The target is a type II toxin-antitoxin system PemK/MazF family toxin.

Target sequence: MSTLRAGDIVTIDFPGVKGIKRRPAIVVSSSTYHRHRPDVIVGIVTSQIQQATAPTDHLLKDWAEEGLHRPSAFRTFLATLPATVAIPIGHCSERDWQGIVGCLKKAIAGSGKADV

Starting nanobody, numbered sequentially along the chain: EVQLVESGGGLVQAGGSLRLSCAASGFAFGFLAEYWYRQAPGKQRVVVASIMFGILTEYSNSVKGRFTISRDNAKNTVYLQMNSLKPEDTAVYYCARLSFKRRKSYFHWGQGTQVTVSS

All structures and outcomes here come from computation, and none has been measured.

The first candidate, R103D, may well bind about as tightly as the starting design, by prediction. In the binder's CDR3, Arg103 rests against target Thr84, and Asp103 keeps that contact while adding a hydrogen bond to it. Reversing the charge seems to matter little beside this neutral threonine. The starting design remains the incumbent.

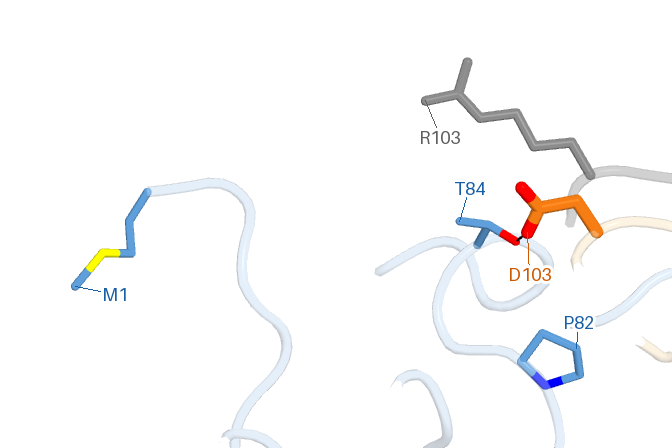
R103D near target Pro82 and Thr84, with the old side chain gray, the new one orange and target residues blue. Each close-up shows one of several predicted models, with close polar atoms joined by dashes; only those that persist from model to model count as bonds in the text.

According to the model, E58W/Y59F greatly decreases binding. Glu58 in CDR2 forms a salt bridge with target Lys21 and hydrogen bonds to the target backbone at Val17 and Lys18, residues that binder Tyr59 only grazes. The candidate cannot be placed reliably on the target. Losing the acid is a plausible cause, though the two substitutions are not separated.

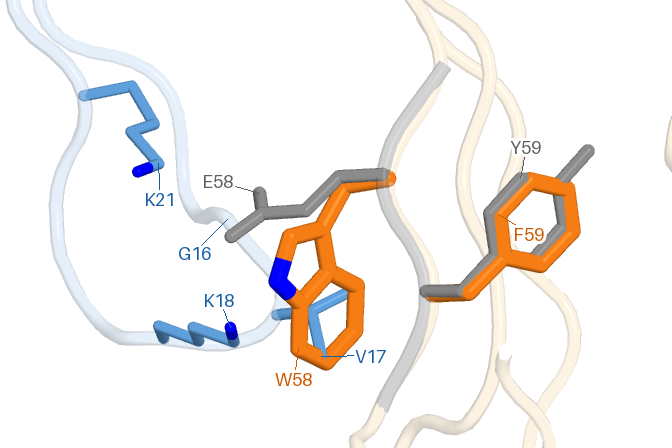
E58W/Y59F laid onto the earlier design's pose, with target Gly16, Val17, Lys18 and Lys21.

With F100H present, the binder's hold is expected to loosen sharply. Phe100 in CDR3 lies against target Pro82 and Val85, whereas the histidine variant has no dependable binding geometry. This single substitution suggests that the nonpolar patch is poorly served by a smaller, more polar ring.

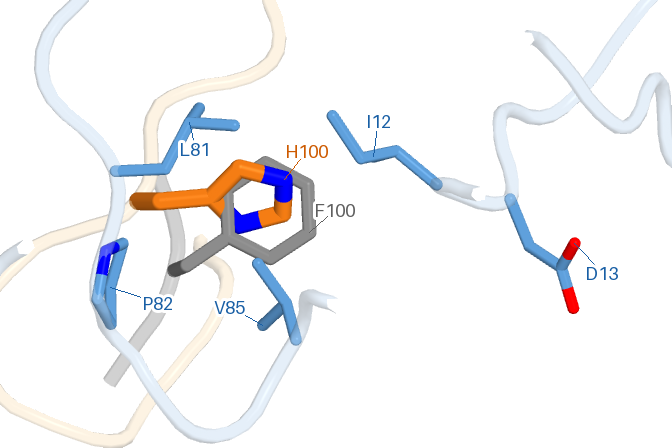
F100H among target Ile12, Leu81, Pro82 and Val85.

The M52D/R103D candidate is predicted to bind about as tightly as the incumbent. In CDR2, Met52 touches target Phe14 and Lys21. Asp52 stays against Phe14 and forms salt bridges with target Lys21 and Arg23. Meanwhile, binder Asp103 only skims target Thr84, Leu32 leaves target Ala79, and Glu58 loses its hydrogen bond to target Val17. Gains and losses may cancel, and neither substitution is kept.

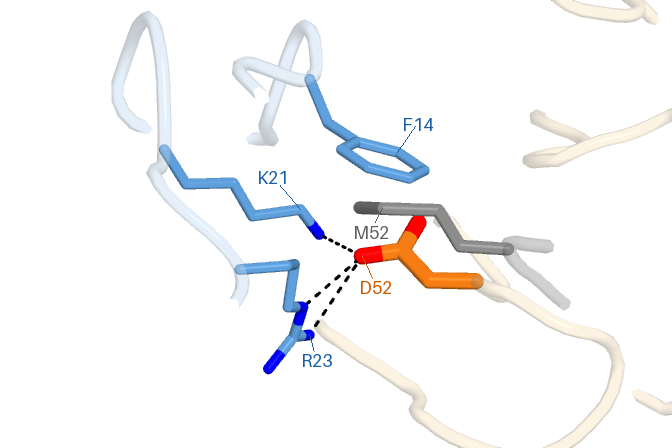
M52D beside target Phe14, Lys21 and Arg23.

In the model, E58Q/F107I decreases binding. Glutamine resembles binder Glu58 in shape but lacks the charge that pairs with target Lys21, and isoleucine removes the CDR3 ring that Phe107 sets against target Pro15. Either loss could matter, but the modelled complex is too uncertain to show what replaces these contacts.

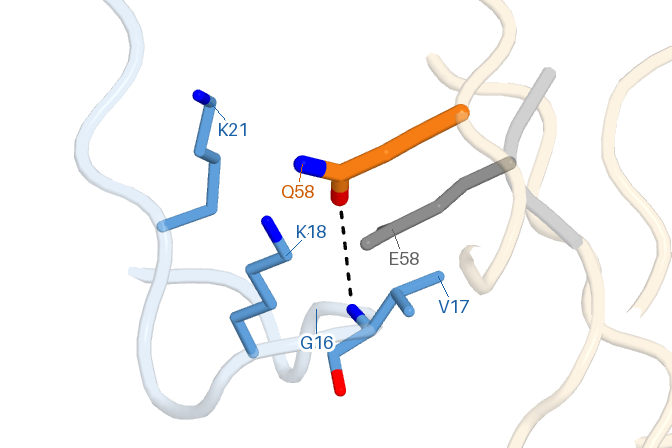
E58Q with target Gly16, Val17, Lys18 and Lys21.

Once L98E/R102H is introduced, the predicted hold becomes far looser. In the incumbent's CDR3, Leu98 sits against target Phe14 and Pro15, while Arg102 hydrogen bonds through its backbone to target Thr84. No trustworthy arrangement emerges for the candidate. A carboxylate against nonpolar rings is the likelier problem, since histidine could in principle keep a backbone bond.

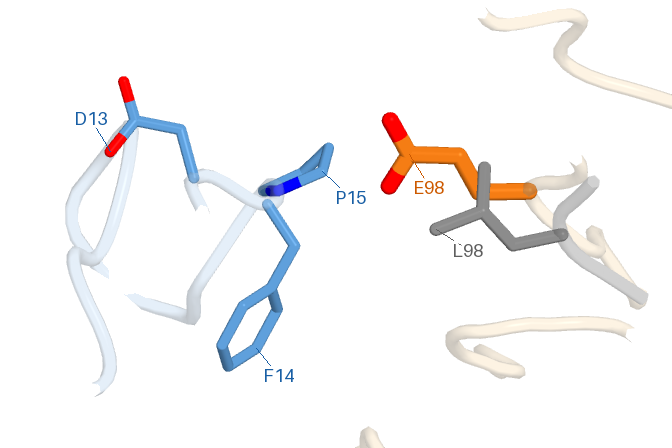
L98E next to target Asp13, Phe14 and Pro15.

Taken as a pair, F53W/E58L is predicted to bind less tightly than the incumbent. Phe53 in CDR2 meets target Phe14, Ile44 and Ala79, and tryptophan enlarges that ring. Leucine at binder position 58 can make neither glutamate's salt bridge nor its side-chain hydrogen bonds. The candidate's placement is unresolved, so the cost cannot be assigned, although every replacement of Glu58 so far accompanies a decline.

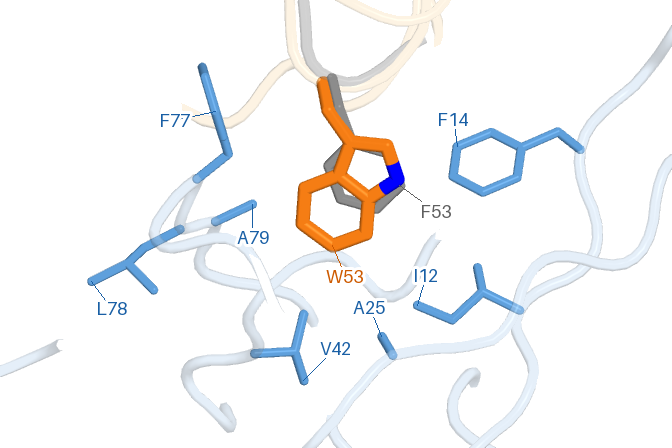
F53W among target Ile12, Phe14, Val42, Phe77 and Ala79.

The calculation has Y59Q/F100M reducing binding. Binder Tyr59 only brushes the target, while Phe100 covers target Pro82 and Val85. Methionine is nonpolar but flexible, and may be a poor stand-in for a flat ring. That reading is tentative, as the new contacts cannot be established and Tyr59 changes too.

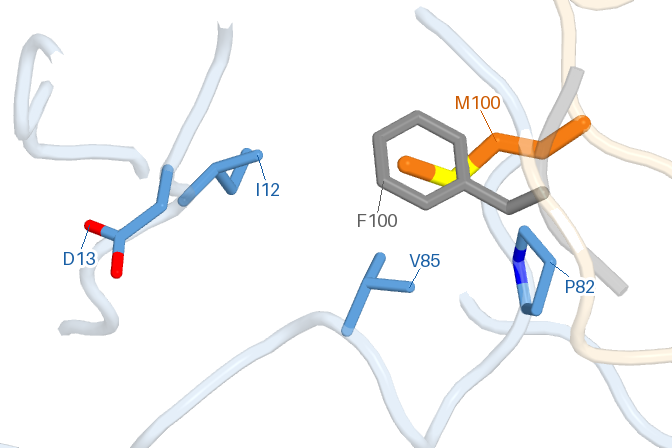
F100M with target Ile12, Asp13, Pro82 and Val85.

With S50Y/M52E in CDR2, the binder's hold is expected to stay about the same. Ser50 scarcely reaches target Val17, whereas Tyr50 lies along target Gly16, Val17 and Lys21. Glu52 retains methionine's contacts and adds a salt bridge to target Arg23. However, binder Glu58 loses its packing and hydrogen bond with Val17, which may offset the gains. The starting design is still the incumbent.

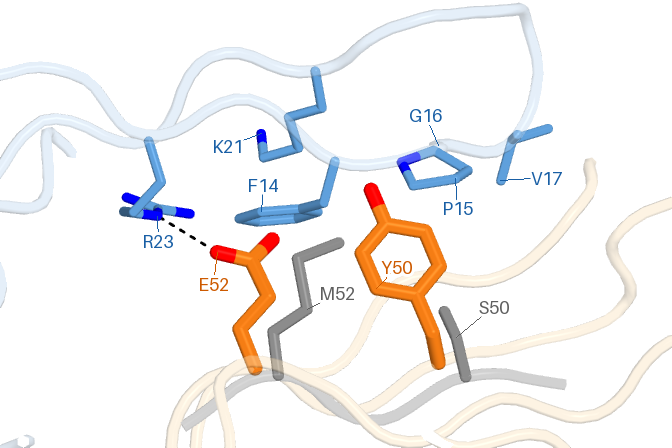
S50Y/M52E beside target Phe14, Gly16, Val17, Lys21 and Arg23.

The M52D/L98F candidate is predicted to bind more tightly than the incumbent. Binder Asp52 again pairs with target Lys21 and Arg23, and binder Ser50 now hydrogen bonds to that lysine. Phe98 meets target Phe14 and Pro15, as leucine does, but offers them a broader, aromatic face. Since M52D makes little difference alongside R103D, the benefit probably comes from Phe98 or from the combination. Both substitutions pass into the new incumbent.

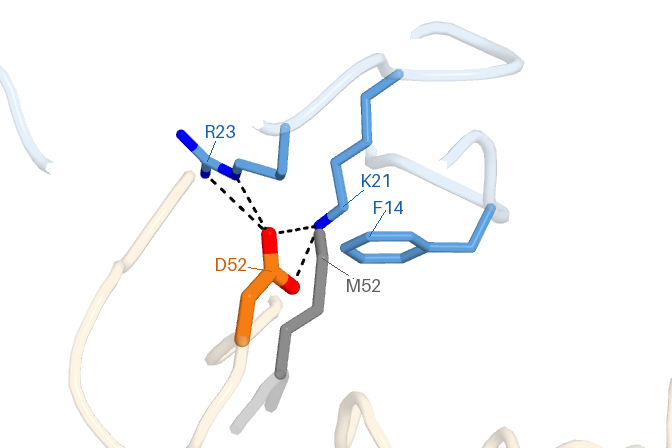
M52D with target Phe14, Lys21 and Arg23.

According to the model, Y35H/F98M weakens binding. His35 in CDR1 preserves tyrosine's packing against target Pro15 and the hydrogen bond to its backbone, and Met98 still touches target Phe14 and Pro15. Framework Asn61 loses a hydrogen bond to target Lys18, but otherwise the contacts explain little. Larger aromatic side chains may simply cover this surface better.

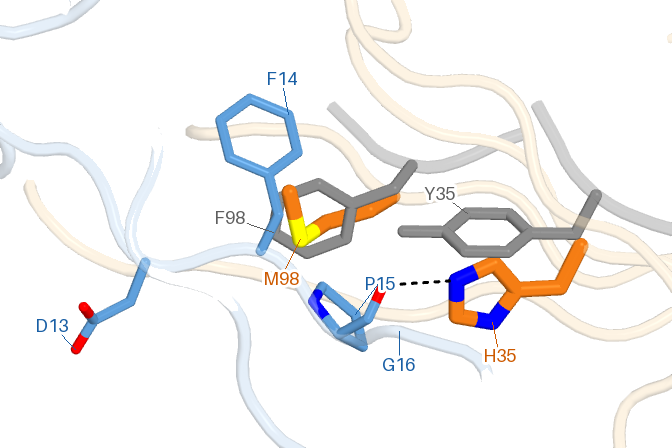
Y35H/F98M around target Asp13, Phe14, Pro15 and Gly16.

Provided R102G is present, the binder's hold is expected to tighten. In the incumbent, Arg102 no longer has a consistent target partner, and Gly102 comes only lightly against target Pro82, Thr84 and Val85. Direct contacts do not account for the gain, though removing a bulky, charged side chain may let CDR3 settle more comfortably. The bond from binder Asn61 to target Lys18 disappears here too, so it appears dispensable. R102G is carried forward.

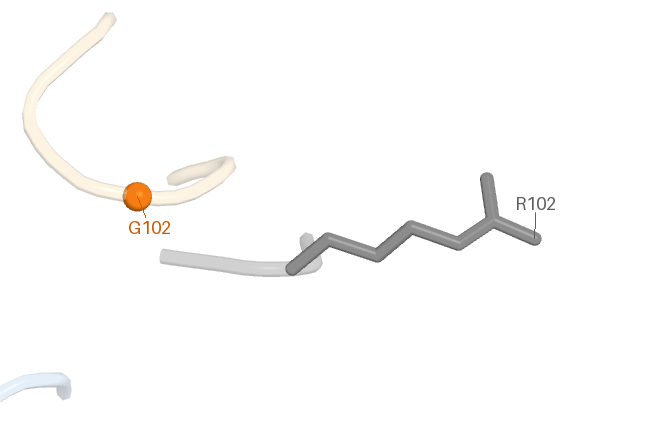
R102G, with the old binder laid onto the new pose and no target residue near enough to draw.

Added alone to this incumbent, R103D gives about the same predicted affinity. Binder Arg103 leans on target Thr84, while Asp103 makes only glancing contact with target Thr84 and Val85. The position again seems indifferent to the sign of its charge, and arginine stays.

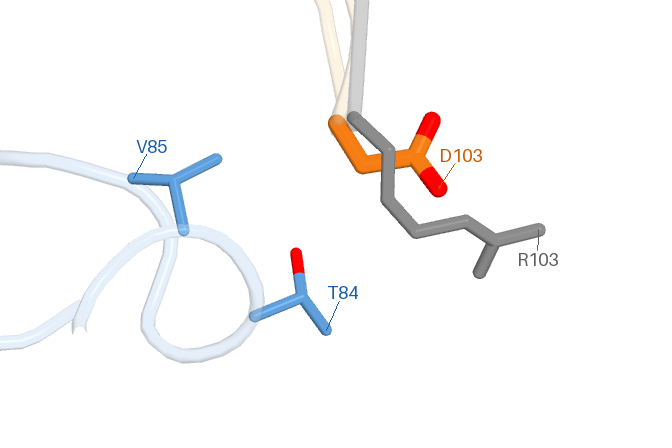
R103D beside target Thr84 and Val85.

In the modelled complex, L56T decreases binding. Leu56 in CDR2 spans target Arg23 and Ile44, but the shorter, more polar threonine just brushes target Arg23, Thr46 and Gln48. Its neighbours shift as well: binder Phe53 trades target Phe14 and Ala79 for Phe77, and binder Ile55 moves from target Phe77 to Arg75. Leucine's nonpolar reach probably helps seat the whole loop.

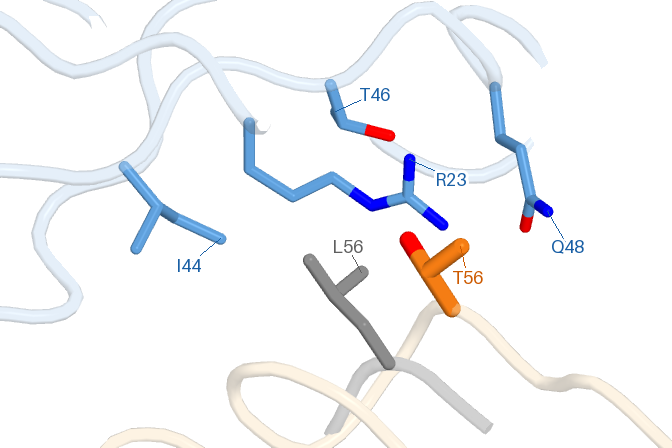
L56T with target Arg23, Ile44, Thr46 and Gln48.

With I55M in place, the computed hold loosens. Ile55 in CDR2 nestles against target Ile44 and Phe77, whereas methionine finds no lasting contact. Binder Leu56 also leaves Ile44, and binder Ser50 and Glu58 lose their links to target Lys21. New hydrogen bonds to target Lys18 evidently do not compensate. The compact, branched shape of isoleucine seems to matter beyond its hydrophobicity.

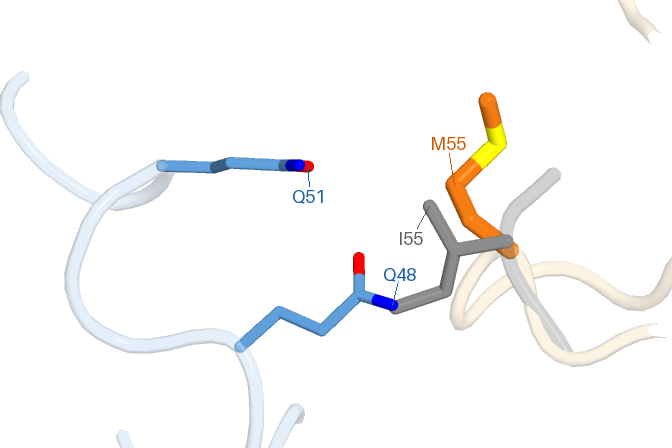
I55M, with the old binder laid onto the new pose, near target Gln48 and Gln51.

The F53W/T57I candidate is expected to bind more tightly than the incumbent. Binder Trp53 keeps phenylalanine's contacts with target Phe14, Ile44 and Ala79 and extends to Ile12, Arg23 and Leu81. Binder Glu58 gains a salt bridge to target Arg23. Neither threonine nor isoleucine at CDR2 position 57 engages the target consistently, so the larger ring is the likelier contributor, though an indirect effect of Ile57 is possible. This also suggests that the earlier F53W/E58L decline reflects the missing glutamate, albeit in a different background. Both substitutions join the incumbent.

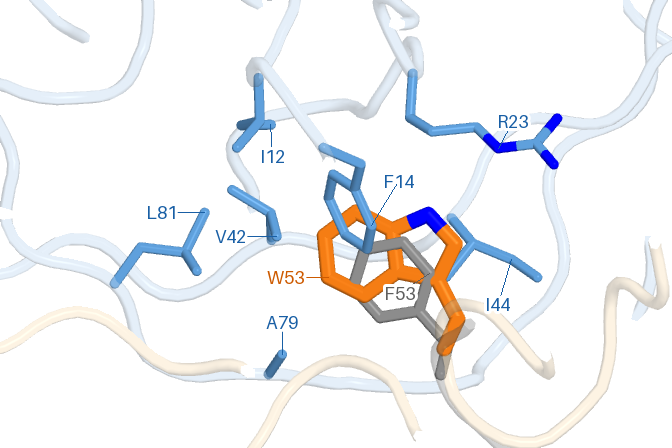
F53W among target Ile12, Phe14, Arg23, Ile44, Ala79 and Leu81.

By the model's account, F98L/R103G lowers binding. Binder Leu98 keeps target Phe14 but gives up the Pro15 contact that phenylalanine makes, and Gly103 hardly reaches target Thr84, where arginine rests. Because position 103 tolerates a similar loss of contact with aspartate, the missing ring is the more likely cause, although glycine could also alter the loop. Neither substitution is kept.

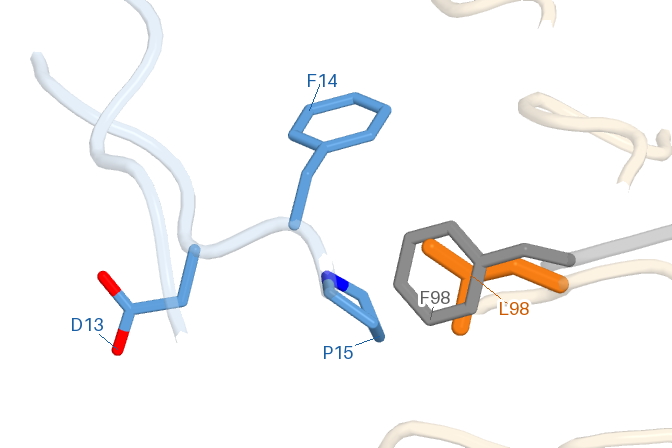
F98L beside target Asp13, Phe14 and Pro15.

The best design overall carries M52D/F53W/T57I/L98F/R102G. It is predicted to bind far better than the starting nanobody, and its interface is modelled with confidence.

Final sequence: EVQLVESGGGLVQAGGSLRLSCAASGFAFGFLAEYWYRQAPGKQRVVVASIDWGILIEYSNSVKGRFTISRDNAKNTVYLQMNSLKPEDTAVYYCARFSFKGRKSYFHWGQGTQVTVSS

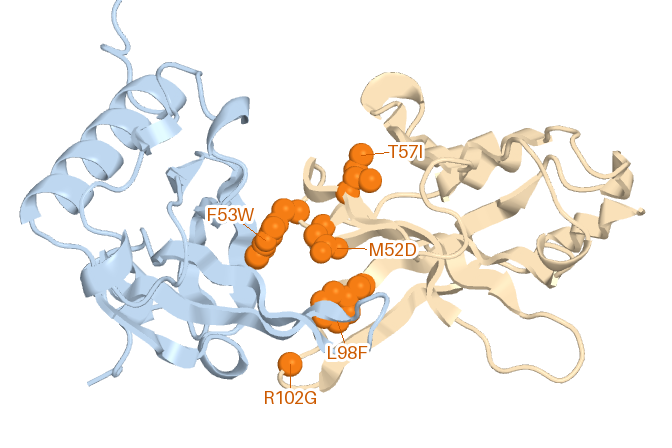
The whole final complex, with the target pale blue, the binder pale orange and side chains that differ from the start as orange spheres.

The predictions favor a binder that covers this target's nonpolar surface with large aromatic side chains. Tryptophan at binder position 53 reaches across target Ile12, Phe14, Ile44, Ala79 and Leu81. Phenylalanine at 98 covers target Phe14 and Pro15, with binder Tyr35 and Phe107 also meeting the proline, and phenylalanine at 100 lies against target Ile12, Leu81, Pro82 and Val85. The branched, nonpolar Ile55 and Leu56 appear to keep CDR2 seated.

Opposite target Lys21 and Arg23, the favored arrangement is acidic, with binder Asp52 and Glu58 supported by a hydrogen bond from Ser50. Added salt bridges do not guarantee a gain, however, since an acid at 52 improves predicted binding only in the candidate that also introduces Phe98. In CDR3, glycine is preferred to arginine at 102, while 103 accepts either charge.

The predictions argue most directly against histidine at binder position 100, methionine at 55 and threonine at 56. On the less certain evidence of paired substitutions, they also discourage removing the acid at 58, placing a charge at 98, and exchanging the aromatic side chains around target Pro15 for smaller ones.